Student: Which surface of the target does the binder cover? The target is restriction endonuclease subunit S from Planktothrix, possibly just one domain: MSIPPEIEALIEQINRELDEIEELATEGLTIANRFLVLFENNPIFLQISYFFNSVLLYVDKARRDTQNAREQLSQDISPLIISVVIQEVGEYLSTLKGEVSEAKSRTLTYRNRLENLQ
The starting design is a 76-residue minibinder: SEEEDDKDYNKAAAFKAYQRVKKAKKENGDEDPLAGLTEQEKKDLKRLKKELKEFIELMEKEDPSAAEKAKDWLDN

Folding the sequences together gives this model.
């Protein structure tokens, strides 16, 4: 079975944003680590580092969740229930996209604020 | 305003001054912890505390207990 084009578009959008989040968080972590070299054990930069590491863990989880949703539609699905399954997967991915977009906004805000401290 | 346009503001030096102040406060009790700082360092420290407070307000939205720890460090 081919995956519906609207589902493919959601998956592509989620994966693009996850790549952007990963880049932002990796850059943010690099900056925070520079501060921690200068100011060993500073609790503000430890918490900033914790935030970016948590974001990277989330990115990995969201990638797996997105792939699992794609794989659910690649199975043999009864013609009797296929439209319900497609609707459920689409709603799940739409919710996930919203969560990913919110994570990107928070990550960008942290990265920009951290850059302003440099 | 003068606070926003200070050409001599040095964020890294302000952070180092802040850590010196905290060490002095810890070692000498509540004696004037700013006594060893230049006027520019005091100005930079004040600006840095404002910027860090704004960052902590962002943290509060994500993790209130982490923000509380950061506020405690900033104030003490």
């Amino acid at each position: 079975m081919s995956i519906p084009p609207e589902i493919e578009a959601l998956i592509e959008q989620i994966n693009r944003e996850l790549d952007e989040i990963e880049e932002l968080a990796t850059e943010g972590l690099t900056i925070a680590n520079r501060f921690l070299v200068l100011f060993e054990n500073n609790p503000i930069f430890l918490q900033i580092s914790y935030f970016f590491n948590s974001v990277l863990l989330y990115v990995d989880k969201a990638r797996r969740d997105t792939q699992n949703a794609r794989e659910q539609l690649s199975q043999d699905i009864s013609p009797l229930i296929i439209s319900v399954v497609i609707q459920e997967v689409g709603e799940y991915l739409s919710t996930l996209k919203g969560e990913v977009s919110e994570a990107k906004s928070r990550t960008l805000t942290y990265r920009n604020r951290l850059e302003n401290l440099q | 305003s003068e606070e926003e346009d200070d050409k001599d503001y040095n964020k890294a030096a302000a952070f180092k001054a802040y850590q010196r102040v905290k060490k002095a406060k810890k070692e000498n009790g509540d004696e004037d912890p700013l006594a060893g700082l230049t006027e520019q360092e005091k100005k930079d420290l004040k600006r840095l505390k404002k910027e860090l407070k704004e960052f902590i307000e962002l943290m509060e939205k994500e993790d209130p207990s982490a923000a509380e720890k950061a506020k405690d460090w900033l104030d003490n």

Tutor: The site is mostly helical, spanning target residues F35 to F51 and R106 to Q118. All structures and binding effects here are computed, not measured, and may be mistaken. The best design so far is our template, initially the starting design, which has no reliable pose on the target.

Student: One candidate makes L52V and E62W in binder helix 2, with no dependable contacts to lose. Does it improve on the template?

Tutor: No, it's a predicted step backward, so the template stays. The pose remains uncertain, and contacts can't explain the result.

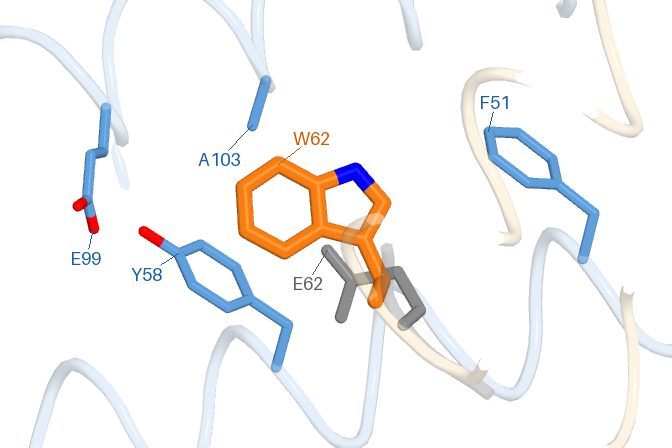
E62W near target F51 and Y58, with the old binder laid onto the new pose; close-ups show old side chains gray, new ones orange and target residues blue. Here and below, any dashes link polar atoms that lie close in one sampled model; the description keeps to bonds found in a majority of the models.

Student: Do Q19N in helix 1 and L52I, also without known partners, hurt or help?

Tutor: They hurt predicted binding and are dropped, again without a settled pose. Both losing candidates put a beta-branched residue at 52, which helices tend to dislike, but neither isolates that edit.

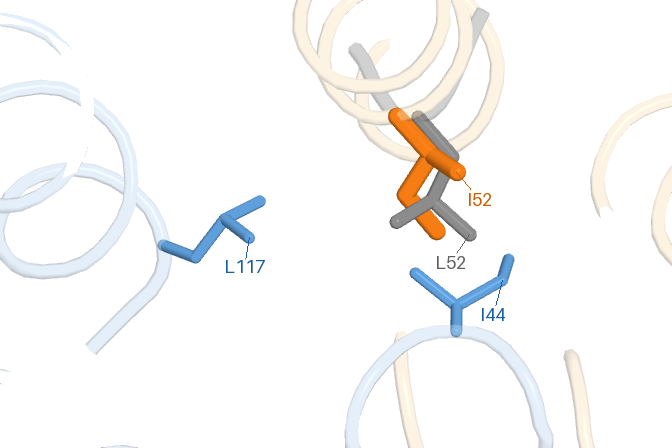
L52I near target I44 and L117.

Student: F55 in helix 2 has no established contacts either. Does F55L disrupt association?

Tutor: No, predicted association is promoted, and this becomes the template. A credible pose appears, with L55 against target I48, R113 and L117. Leucine stays hydrophobic and probably fits where the rigid ring could not.

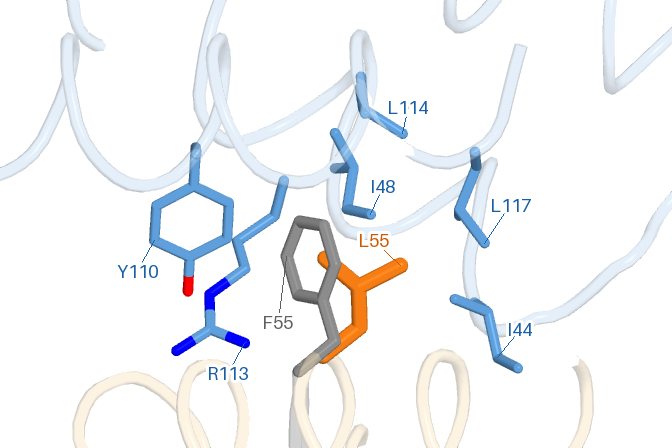
F55L with target I44, I48, Y110, R113, L114 and L117.

Student: Binder K11, in helix 1, touches target N116, L117 and Q118 and hydrogen-bonds to the N116 backbone. I56, in helix 2, meets target I44. Are K11G and I56A an improvement?

Tutor: Yes, a predicted improvement, and both carry forward. G11 only grazes L117 and Q118, and A56 has no lasting contact. However, binder Y9 and R47 gain hydrogen bonds to the backbones of target L117 and N116, respectively, while L55 loses L117 and binder L58 loses a bond to target Y110. Smaller side chains may let the binder reseat, though neither edit earns the credit alone.

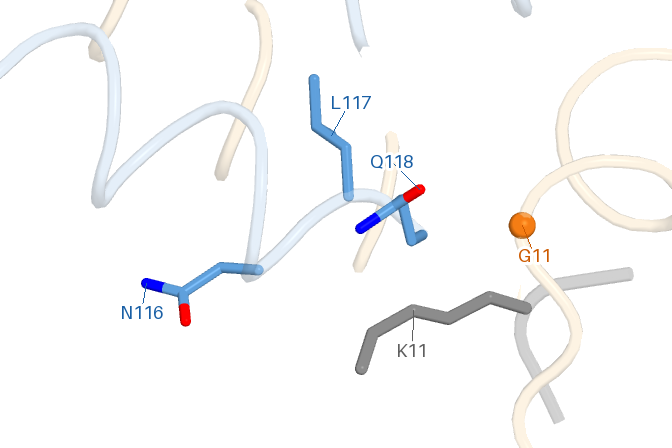
K11G beside target N116, L117 and Q118.

Student: In helix 2, L48 brushes target L117, while L55 now contacts I44, I48, Y110 and R113. Do L48A and L55K hurt or help?

Tutor: They hurt predicted binding badly, and we keep the template. No reliable pose survives. A lysine charge among hydrophobic groups and near R113 is a plausible cause, although trimming L48 may contribute.

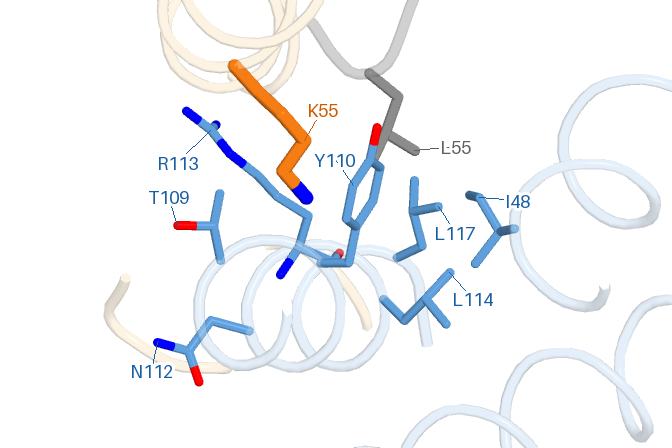
L55K laid onto the earlier design's pose, near target I48, Y110, R113 and L117.

Student: The binder's loop residue Y9 touches target L117 and Q118, bonding to the L117 backbone, and L74 in helix 3 touches I44. Do Y9W and L74Y disrupt association?

Tutor: Yes, modelled association suffers, so neither is kept. W9 hydrogen-bonds to both the L117 and Q118 backbones, but Y74 and binder W73 lose I44. Weaker cover of that hydrophobic side chain may outweigh the extra bond.

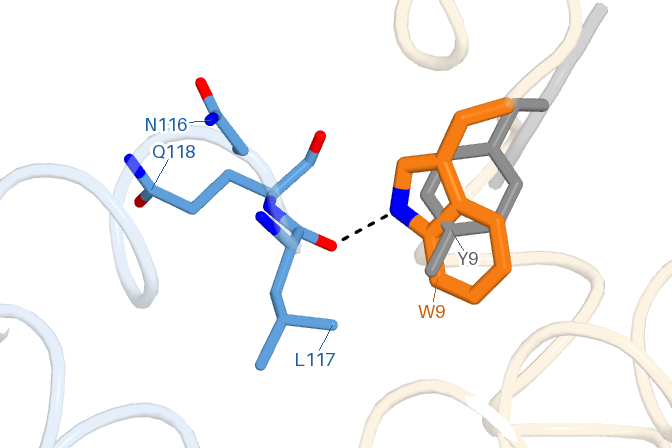
Y9W beside target N116, L117 and Q118.

Student: E54 in helix 2 lies against target R113 and forms a salt bridge with it. Is E54A an improvement?

Tutor: No, it's predicted to be on par, and the template stands. Alanine still touches R113, and the backbone of binder M59 gains a hydrogen bond to target Y110. The bridge seems dispensable, perhaps because water competes for exposed charges.

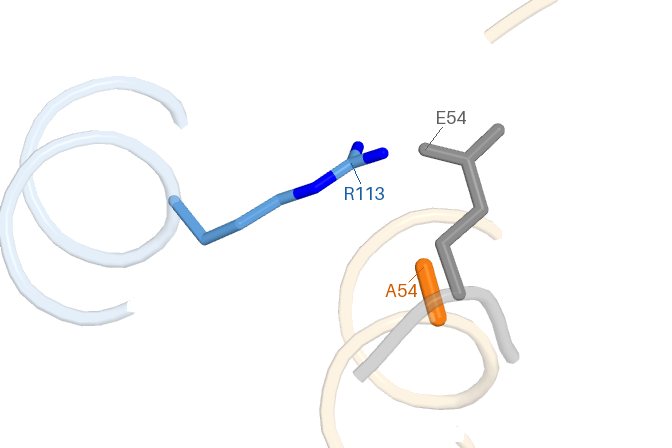
E54A beside target R113.

Student: A12 in helix 1 skims target L38 and F39, and M59 in helix 2 rests on I44, Q47 and I48. Do A12W and M59H hurt or help?

Tutor: They hurt greatly in the prediction and are discarded. The pose becomes uncertain. Tryptophan could be too bulky at 12, or histidine too polar for the isoleucines near 59; the pair can't tell us which.

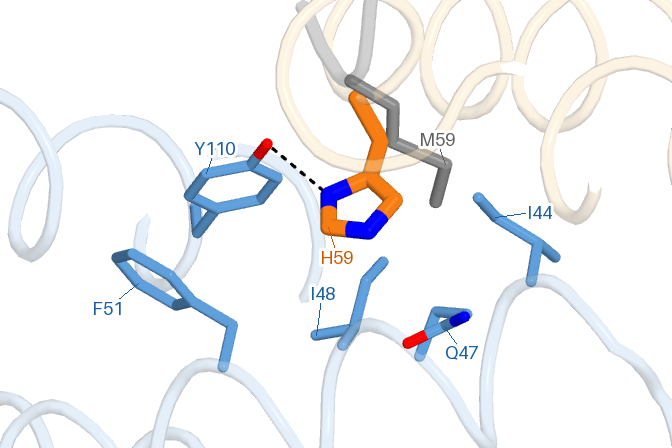
M59H near target I44, Q47, I48, F51 and Y110.

Student: With M59 on those same partners, and A70 in helix 3 touching target I44, do M59F and A70M disrupt association?

Tutor: No, predicted association is strongly promoted, giving a new template. F59 nestles against target I48, F51 and Y110, while M70 reaches I44 and Q47. Binder L58 regains its backbone bond to Y110, and E62 meets F51. Plausibly the ring suits its aromatic neighbours while methionine covers the area M59 vacates.

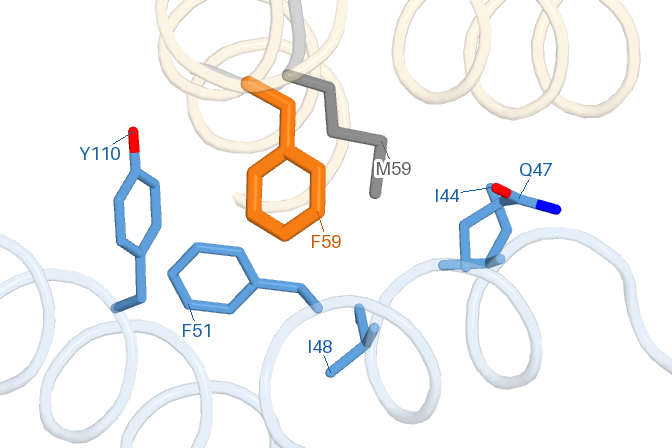
M59F among target I44, Q47, I48, F51 and Y110.

Student: A12 now lightly touches target F35, L38 and F39, and M70 lies on I44 and Q47. Are A12L and M70I an improvement?

Tutor: No, a computed step backward, so we keep the template. L12 contacts target R34, F35 and L38 but not F39, and I70 retains only I44. Despite some gains elsewhere, binder L55 loses Y110 and W73 loses P43. Isoleucine may lack methionine's reach, or leucine may shift helix 1.

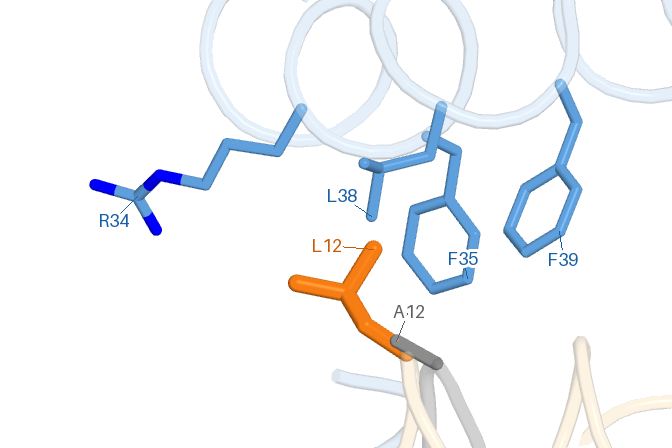
A12L near target R34, F35, L38 and F39.

Student: F59 sits against target I48, F51 and Y110. Does F59L alone hurt or help?

Tutor: It hurts predicted binding severely, and F59 stays. Leucine touches Q47, I48 and Y110, with a backbone hydrogen bond to Y110, but misses F51. Binder K16 also loses target F39. Hydrophobicity alone seems insufficient here; the ring's size and flat shape probably matter.

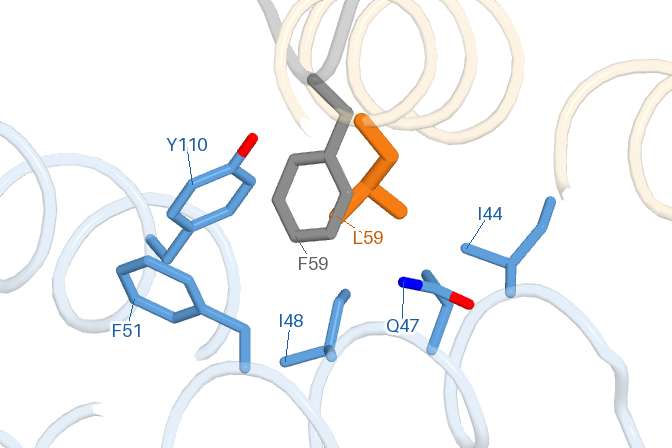
F59L among target I44, Q47, I48, F51 and Y110.

Student: A12 still just brushes target F35, L38 and F39. E62, in helix 2, touches F51, R106 and Y110, with a salt bridge to R106. Do A12V and E62D disrupt association?

Tutor: No, association is predicted to improve, and both join the template. V12 sits firmly against all three hydrophobic partners. D62 gives up F51 and R106 but touches and hydrogen-bonds to Y110. Valine may fill a shallow space, and the shorter acid may suit the tyrosine, but their contributions aren't separated.

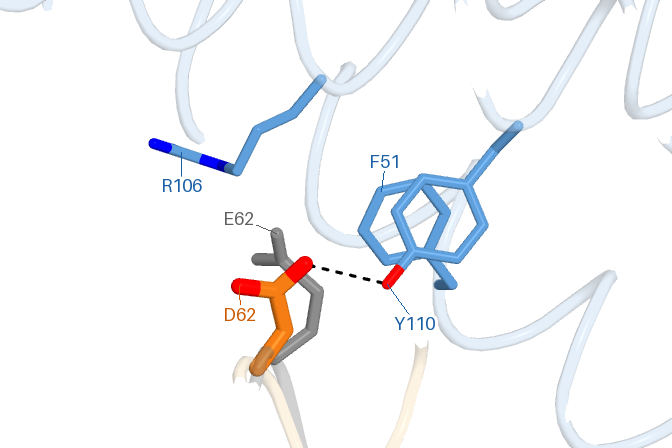
E62D near target F51, R106 and Y110.

Student: In helix 1, F15 contacts target F39, N42 and F45, and Q19 contacts F39. Are F15A and Q19N an improvement?

Tutor: No, a large predicted step backward, and neither is retained. A15 meets F35, L38 and F39, while N19 bonds to the L38 backbone. Binder V12 loses F35 and K16 loses F39. The helix apparently shifts, perhaps for want of the ring reaching F45, though Q19N also appeared in an earlier losing pair.

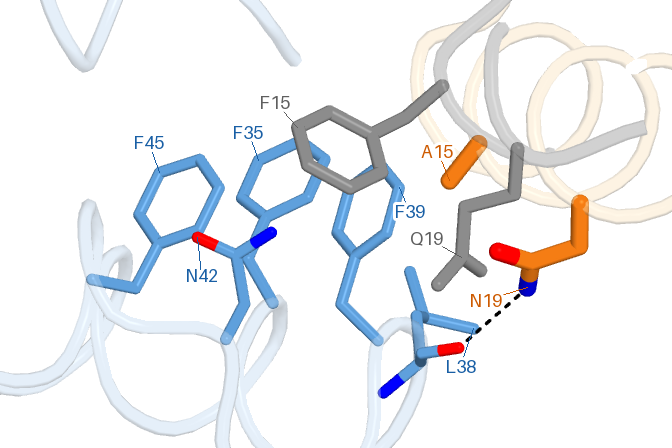
F15A and Q19N near target F35, L38, F39, N42 and F45.

Student: Neither D8, in a binder loop, nor S65, in helix 3, has a persistent target contact. Do D8N and S65A hurt or help?

Tutor: Neither: predicted binding is about the same, and the template is unchanged. The new residues also make no lasting contact, which probably explains the indifference.

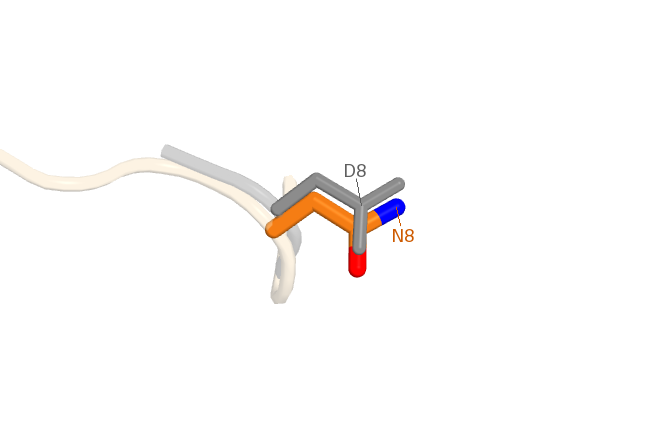
D8N, with no target residue close enough to draw.

Student: With V12 and D62 in place, F59 still touches target I48, F51 and Y110. Does F59L disrupt association in this setting?

Tutor: Yes, predicted association is heavily disrupted, so F59 remains. This time leucine touches F51 and Y110, again with the backbone bond, but misses I48. Binder L55 also loses I48, and L74 loses I44. Together, the two candidates suggest that leucine cannot span I48 and F51 as phenylalanine does.

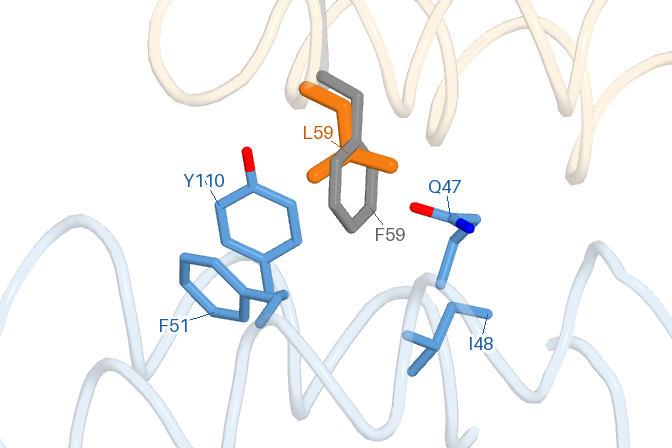
F59L near target Q47, I48, F51 and Y110.

Student: V12 contacts target F35, L38 and F39, and M70 contacts I44 and Q47. Are V12Y and M70Y an improvement?

Tutor: No, they are a big step backward in the prediction and are dropped. Y12 keeps only L38, and Y70 has no stable contact. Binder F15, K16 and L52 lose target N42, F39 and L117, respectively. One or both rings are probably too bulky for their positions.

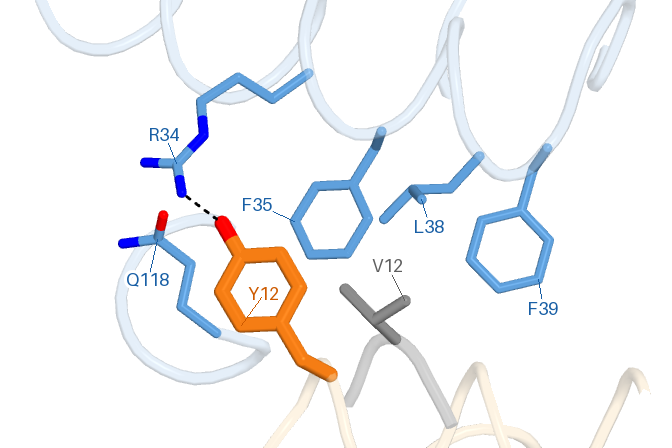
V12Y near target R34, F35, L38, F39 and Q118.

Student: Which design is best overall?

Tutor: The current template, carrying K11G, A12V, F55L, I56A, M59F, E62D and A70M. It is predicted to bind far better than the start, with a confidently modelled interface: SEEEDDKDYNGVAAFKAYQRVKKAKKENGDEDPLAGLTEQEKKDLKRLKKELKELAELFEKDDPSAAEKMKDWLDN

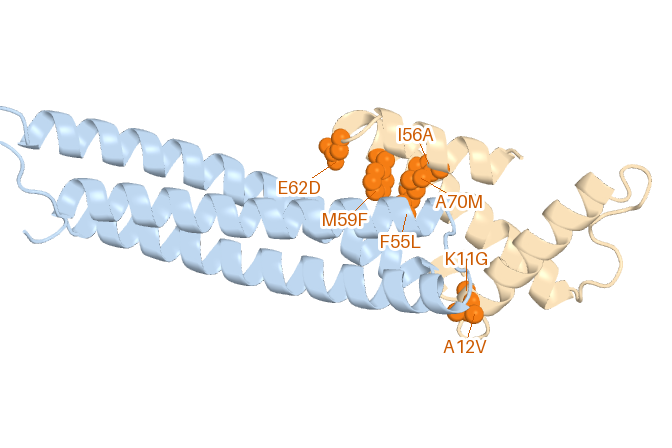
The whole final complex, with the target pale blue, the binder pale orange and side chains that differ from the start as orange spheres.

Student: What does this target want from a binder?

Tutor: The predictions favor well-fitted hydrophobic side chains. The clearest evidence is in binder helix 2: leucine at 55, against target I48 and Y110, and phenylalanine at 59, spanning I48, F51 and Y110.

Paired edits give less certain support elsewhere. In helix 1, the predictions favor compact V12 and aromatic F15 over the target's F35, L38, F39 and F45 patch. In helix 3, flexible M70 joins W73 and L74 in covering target I44. Around the edges, binder Y9, G11 and R47 hydrogen-bond to the target's last three residues, and L58 and D62 to Y110. The salt bridge from binder E54 to target R113 looks optional, and positions 8 and 65 tolerate mild edits.

Avoid phenylalanine at 55 and leucine at 59. Be wary, too, of charge at 55, histidine at 59, large residues at 12, alanine at 15, and tyrosine at 70 or 74, though each of these was tried only alongside another edit.